A glutamate on the face of a helix stood at the centre of this site, among other acidic side chains and next to a nonpolar patch of isoleucine and valines. The target was a bacterial XRE family transcriptional regulator, and the binder was a nanobody, numbered sequentially along its chain. Nothing was measured in a lab: the structures were computed, and each effect was judged from the predicted interface.

Target sequence: MPMFDALIEARVEAGLTQAQVAERMGTKAPAVARLESALVTGKHSPSIATLQKYAAAVGKRVELRFV

Starting nanobody: QVQLQESGGGLVAAGGSLRLSCAASGNISIINKMGWYRQAPGKERELVASIRNDGSTEYADSVKGRFTISRDNAKNTVYLAMASLKPEDTAVYYCAALARNPYYGLGNPDPFKMYWGQGTQVTVSS

Co-folded model of the target and the binder:
Amino acid sequence: MPMFDALIEARVEAGLTQAQVAERMGTKAPAVARLESALVTGKHSPSIATLQKYAAAVGKRVELRFV
Amino acid sequence: QVQLQESGGGLVAAGGSLRLSCAASGNISIINKMGWYRQAPGKERELVASIRNDGSTEYADSVKGRFTISRDNAKNTVYLAMASLKPEDTAVYYCAALARNPYYGLGNPDPFKMYWGQGTQVTVSS
């Protein structure tokens, strides 16, 4: 699975553009585009902090569990 | 590239049941998830239920225990069985499909795309 497709799906389901998410994250649209590319391709892993900011911007939370 | 055809809406008394259907056609291989959204007058559209290709489901809290989403993969059709209907369930119900975007990276920045049906009215009288 490309990692974290569910987060990008949440943005699309919410009708939010990358620019709107960028505004919520305090960054710019190209940075969100690069983040989403990394999430789709799995070539680079974003930090947990970055994932949490993105998730909050699209109305989701990231939970980590160690089992 | 994906067409959705809804059916099954109508008028029903409170406590009654309805079954909505949504048939998908076109490039159905790119669909990751299908579901139902609803919008009552003056309210935002909200997710009601969704089902992924692996059969996993999601429900709004307000419909849990009353509504059931299911899928017939041979017919590429999803169903919403609505029971114990309340006046608060009155809304236009939209079938939706979340799909991979085949034009991603070709001038389109979105890896996924939503496709929508035309909407079907559900009215629950008291």

That glutamate was the target's E9. At the start it was met by the binder's N32 in CDR1 and R52 in CDR2, while K33 paired with target E13. CDR3 supplied the rest: L98, P111, F112 and M114 covered the helical surface, D110 paired with target R11, and the backbone of P109 hydrogen-bonded to target Q18. Each mutant was built from, and compared with, the best design so far, called the template.

The replacement P111->D was predicted to impair binding. The proline had rested against target I8 and V40, and the mutant could not be placed reliably on the target. A carboxylate is costly to bury among nonpolar groups, and losing the proline ring may also have loosened CDR3.

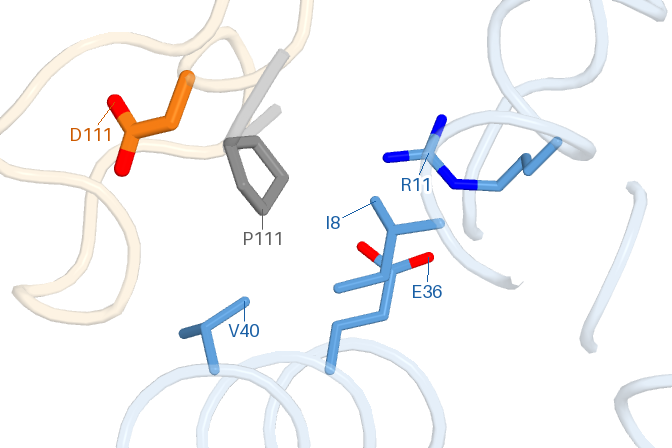
P111->D near target I8, R11, E36 and V40, with the old side chain gray, the new one orange and target residues blue. These views use one predicted model apiece and draw its polar contacts as dashes; the text goes by what most predictions agree on, which may be fewer bonds.

With N32->R, the mutant ranked better. Asparagine had offered one hydrogen bond to target E9, whereas arginine formed salt bridges with both D5 and E9. Its length and positive charge apparently suited this acidic stretch. Elsewhere, P109 settled against target Q18, and D110 came close to the like-charged target E36. This mutant became the template.

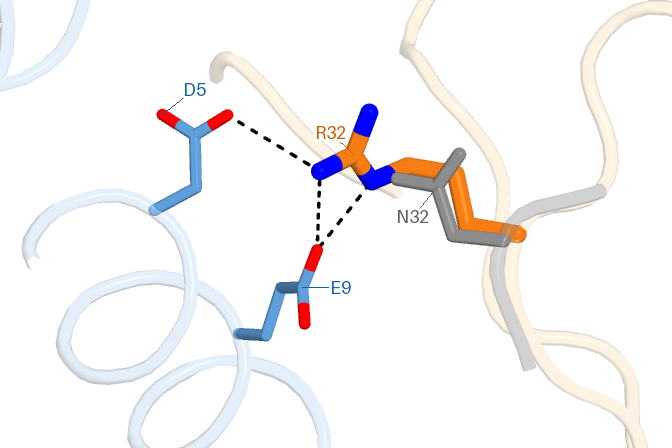
N32->R beside target D5 and E9.

K113->I left the ranking essentially unchanged. Lysine and isoleucine alike only grazed target V12, so this CDR3 position seemed to contribute little directly. The template kept its lysine.

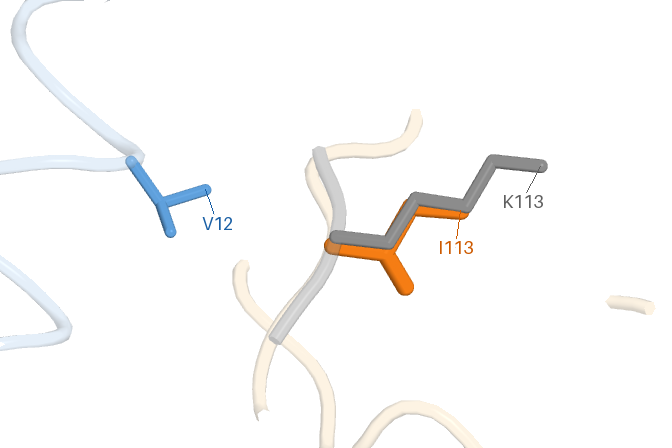
K113->I beside target V12.

The combination of D110->E, F112->N and M114->H ranked far worse, and no dependable complex emerged. In the template, F112 had lain across target D5, I8, E9 and V12, and M114 against V12 and E13. Making both polar plausibly stripped the helix of nonpolar cover, but the three replacements could not be judged separately.

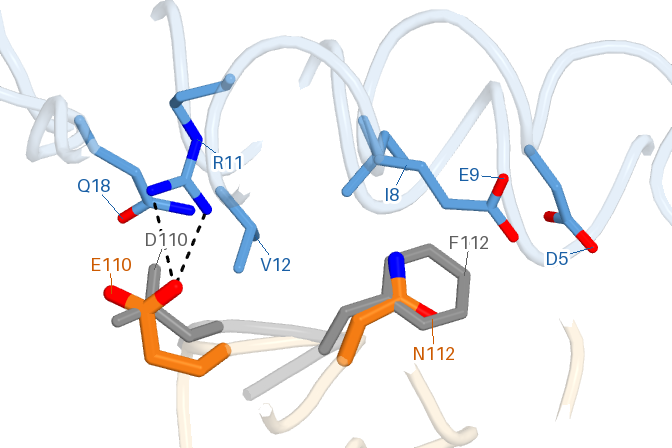
F112->N and D110->E with target D5, I8, E9, R11, V12 and Q18.

P111->M was predicted to impair binding. Methionine kept the contact with target V40 but lost I8. In addition, L98 left target V12, and P109 lost its hydrogen bond to target Q18. Together with the aspartate result, this suggested that nonpolar character was not enough here and that proline's compact, rigid ring helped position the loop.

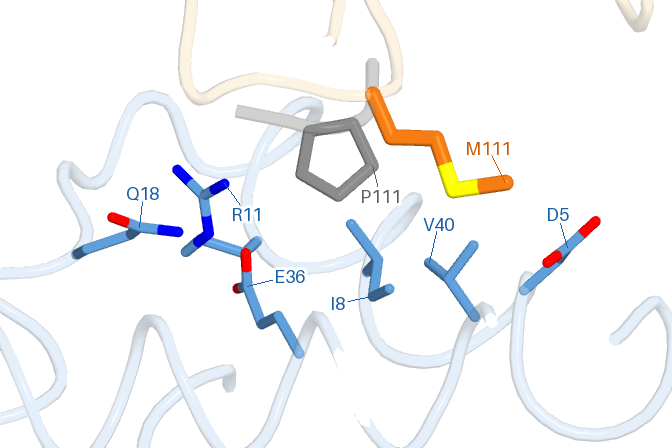
P111->M among target D5, I8, R11, Q18, E36 and V40.

The F112->T mutant ranked worse. Of the target residues under the phenyl ring, threonine reached only V12, leaving D5, I8 and E9. R32 also lost its salt bridge to target D5, and a new contact between P111 and target E36 did not make up the difference. A small side chain probably could not span this much helix.

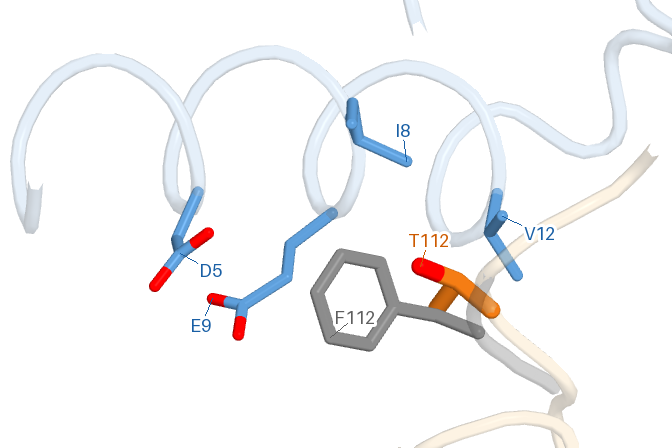
F112->T facing target D5, I8, E9 and V12.

Together, R32->Y, L98->P and P109->V were predicted to impair binding severely, leaving the nanobody's position uncertain. The mutant gave up the charge that had paired with target D5 and E9, the leucine that had covered E9, V12 and E13, and the proline beside Q18. Moving a proline within CDR3 could also have reshaped the loop, though no single cause was isolated.

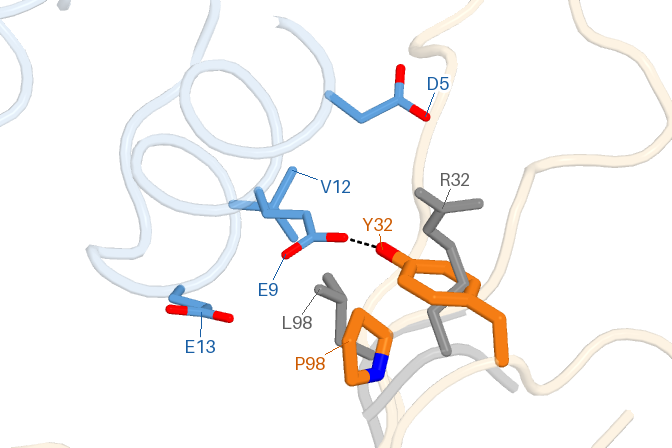
L98->P and R32->Y with target D5, E9, V12 and E13.

A mutant carrying R52->Y, G107->P and M114->L ranked far worse. Tyrosine merely brushed target E9, where arginine had made a salt bridge. Leucine hardly reached target V12 and E13, which methionine had covered, and F112 slipped off V12 too. Binder position 107 had no stable target contact with either residue, so any effect there was probably through backbone shape. The losses could not be apportioned.

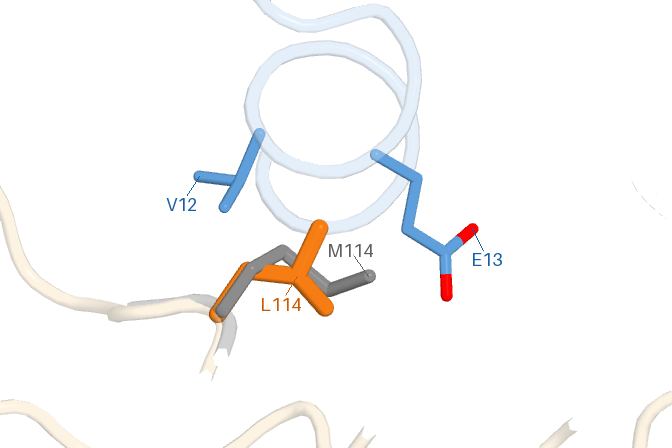
M114->L beside target V12 and E13.

On its own, L98->N ranked worse. Asparagine stayed against target E9 and hydrogen-bonded to E13, but it lost V12, and the bond from P109 to target Q18 disappeared. The new polar contact apparently did not repay the loss of leucine's nonpolar surface.

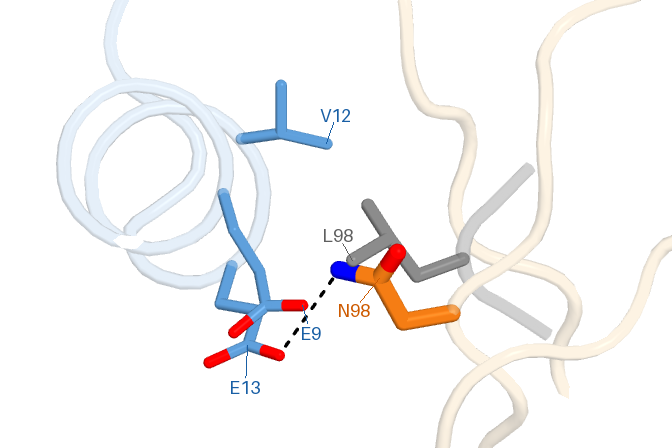
L98->N facing target E9, V12 and E13.

R32->S, L98->G and D110->T in combination were predicted to impair binding greatly, and the model found no trustworthy arrangement. These replacements removed the charges that had paired with target D5, E9 and R11, along with the side chain over V12. Any or all of those losses could have been responsible.

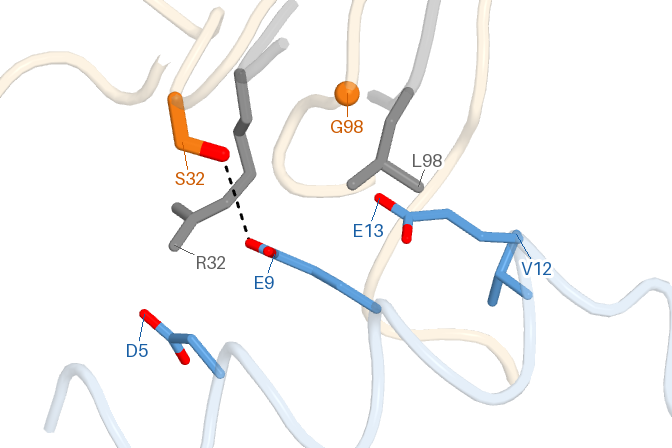
L98->G and R32->S with target D5, E9, V12 and E13.

D110->E alone was predicted to improve binding. Glutamate kept the salt bridge to target R11 and, in this model, no longer sat close to target E36. The extra methylene may have allowed a more comfortable pairing. Y104 of CDR3 gained contact with target V40, although P109 eased away from Q18 and F112 from V12. This mutant became the template, showing that a favorable replacement can be hidden within a poorly ranked combination.

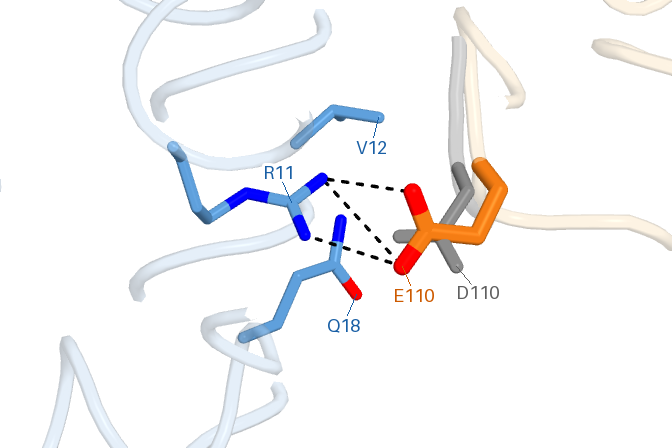
D110->E with target R11, V12 and Q18.

The mutant with R52->Y, P111->W and M114->N ranked far worse and had no reliably predicted binding position. It removed a charge paired with target E9, put a bulky ring where proline had fitted against I8 and V40, and shortened the side chain over V12 and E13. Crowding at binder position 111 was one plausible contributor.

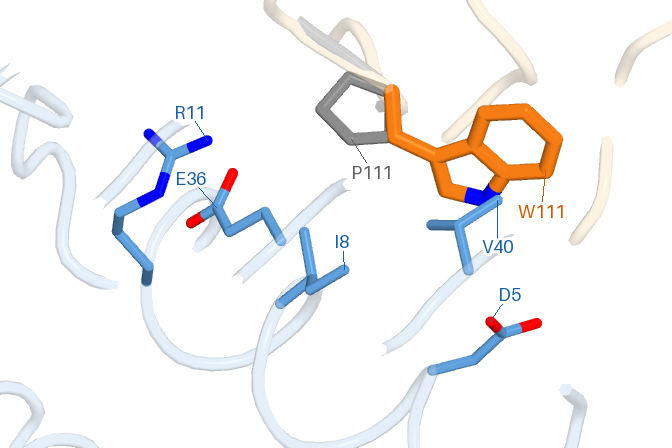
P111->W among target D5, I8, R11, E36 and V40.

R32->F, R52->Y and F112->Y together ranked worse. Y112 kept the contacts with target I8 and E9 and hydrogen-bonded to D5. Both arginines' salt bridges were gone, however: F32 only skimmed target E9, and Y52 offered it a hydrogen bond. K33 shifted to pair with E9 and lay less closely against E13. Lost positive charge was a likely explanation, but the tyrosine at 112 was never tested alone.

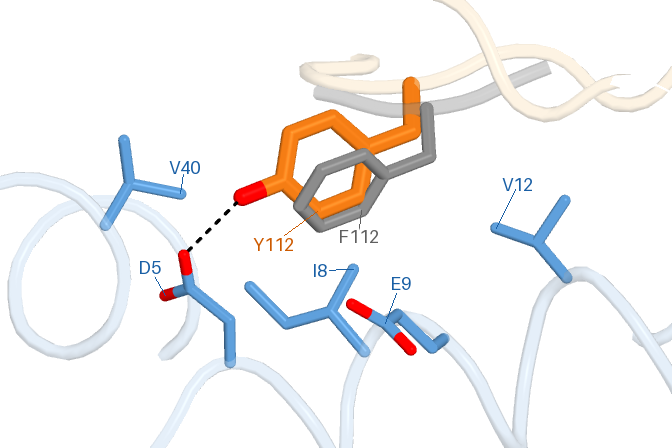
F112->Y with target D5, I8, E9, V12 and V40.

Combining R32->P, E110->T and F112->L was predicted to impair binding severely. Proline made no lasting contact with the target, threonine only approached R11 and Q18, and leucine kept I8 and E9 but not D5. K33 again paired with target E9, while M114 lost V12. The cost probably reflected missing salt bridges on both sides of the site, along with reduced cover of the helix.

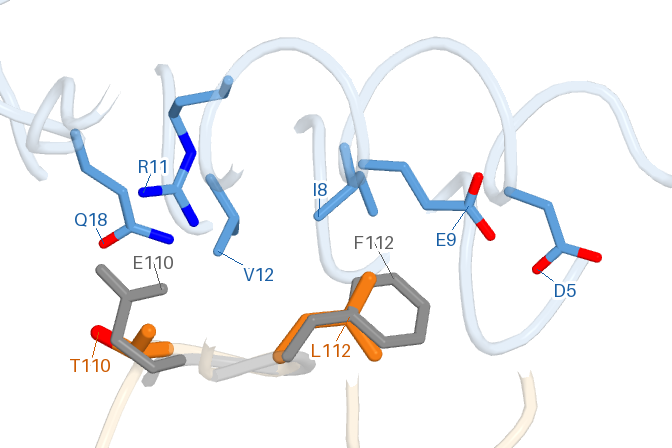
F112->L and E110->T with target D5, I8, E9, R11, V12 and Q18.

The set D54->G, Y104->F and K113->V ranked better. Binder position 54, in CDR2, made no persistent target contact before or after, and position 113 still only grazed target V12. Phenylalanine at 104 lay against target S37 as well as V40, perhaps fitting more closely without the hydroxyl. That was the most visible gain, but the credit could not be divided, and all three replacements entered the template.

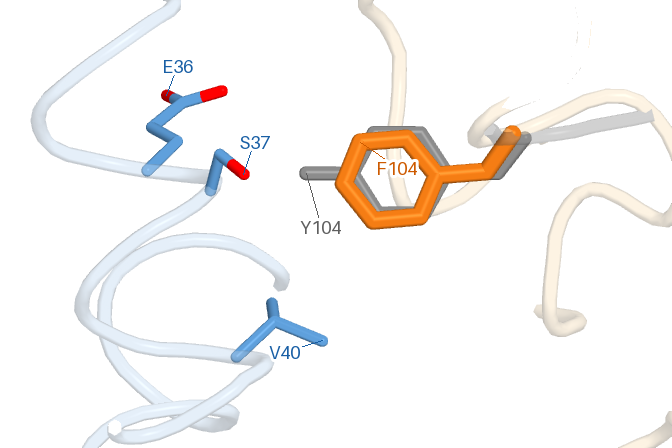
Y104->F beside target E36, S37 and V40.

F104->G ranked far worse. The ring had covered target S37 and V40, and glycine kept no stable contact with the target. The size of the drop suggested that the ring was an important support, although glycine may also have made CDR3 more flexible. The template kept F104.

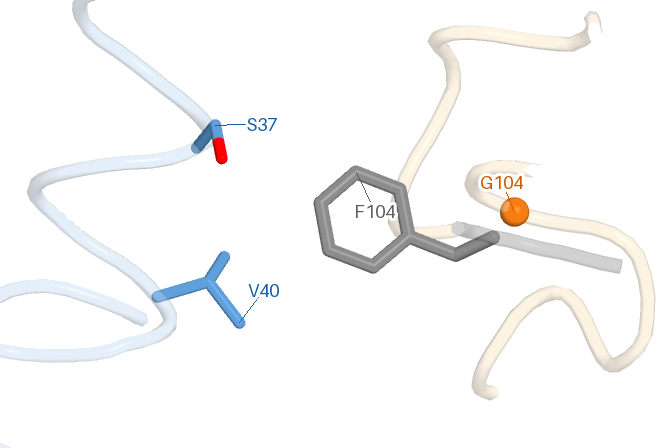
F104->G beside target S37 and V40.

The best design overall therefore carried N32->R, D54->G, Y104->F, D110->E and K113->V. It ranked far better than the starting nanobody, with a confidently predicted interface.

Final nanobody: QVQLQESGGGLVAAGGSLRLSCAASGNISIIRKMGWYRQAPGKERELVASIRNGGSTEYADSVKGRFTISRDNAKNTVYLAMASLKPEDTAVYYCAALARNPYFGLGNPEPFVMYWGQGTQVTVSS

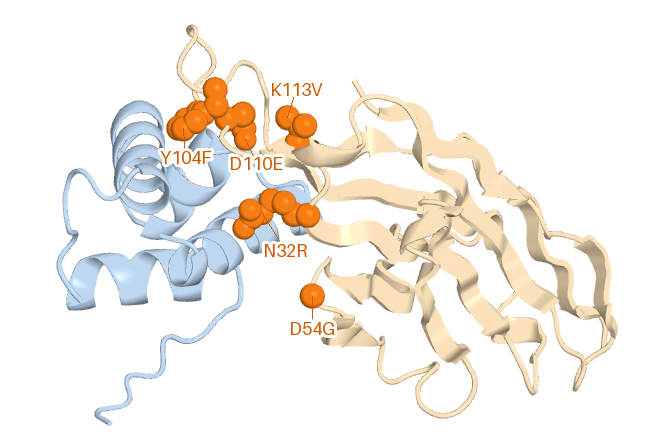
The whole final complex, with the target pale blue, the binder pale orange and the side chains that differ from the start as orange spheres.

The predictions favored a binder that matched this target's charges while covering its nonpolar patch. Positive side chains faced the acidic helix, with R32 reaching target D5 and E9, R52 pairing with E9, and K33 with E13. Glutamate at binder position 110 was preferred to aspartate opposite target R11. It lay near target E36 again in the final model, so escape from that repulsion was an uncertain explanation.

The nonpolar contacts called for particular shapes: leucine at binder position 98 over target E9 and V12, a compact proline at 111 against I8 and V40, a broad ring at 112 across D5, I8 and E9, and another ring at 104 against S37 and V40. M114 over target V12 and E13, and P109 with its backbone bond to Q18, completed the interface, though neither was tested alone. Position 113 appeared tolerant. The predictions argued against shrinking the rings, putting polar groups at 98 or 111, trading P111 for a longer side chain, and combinations that removed salt bridges.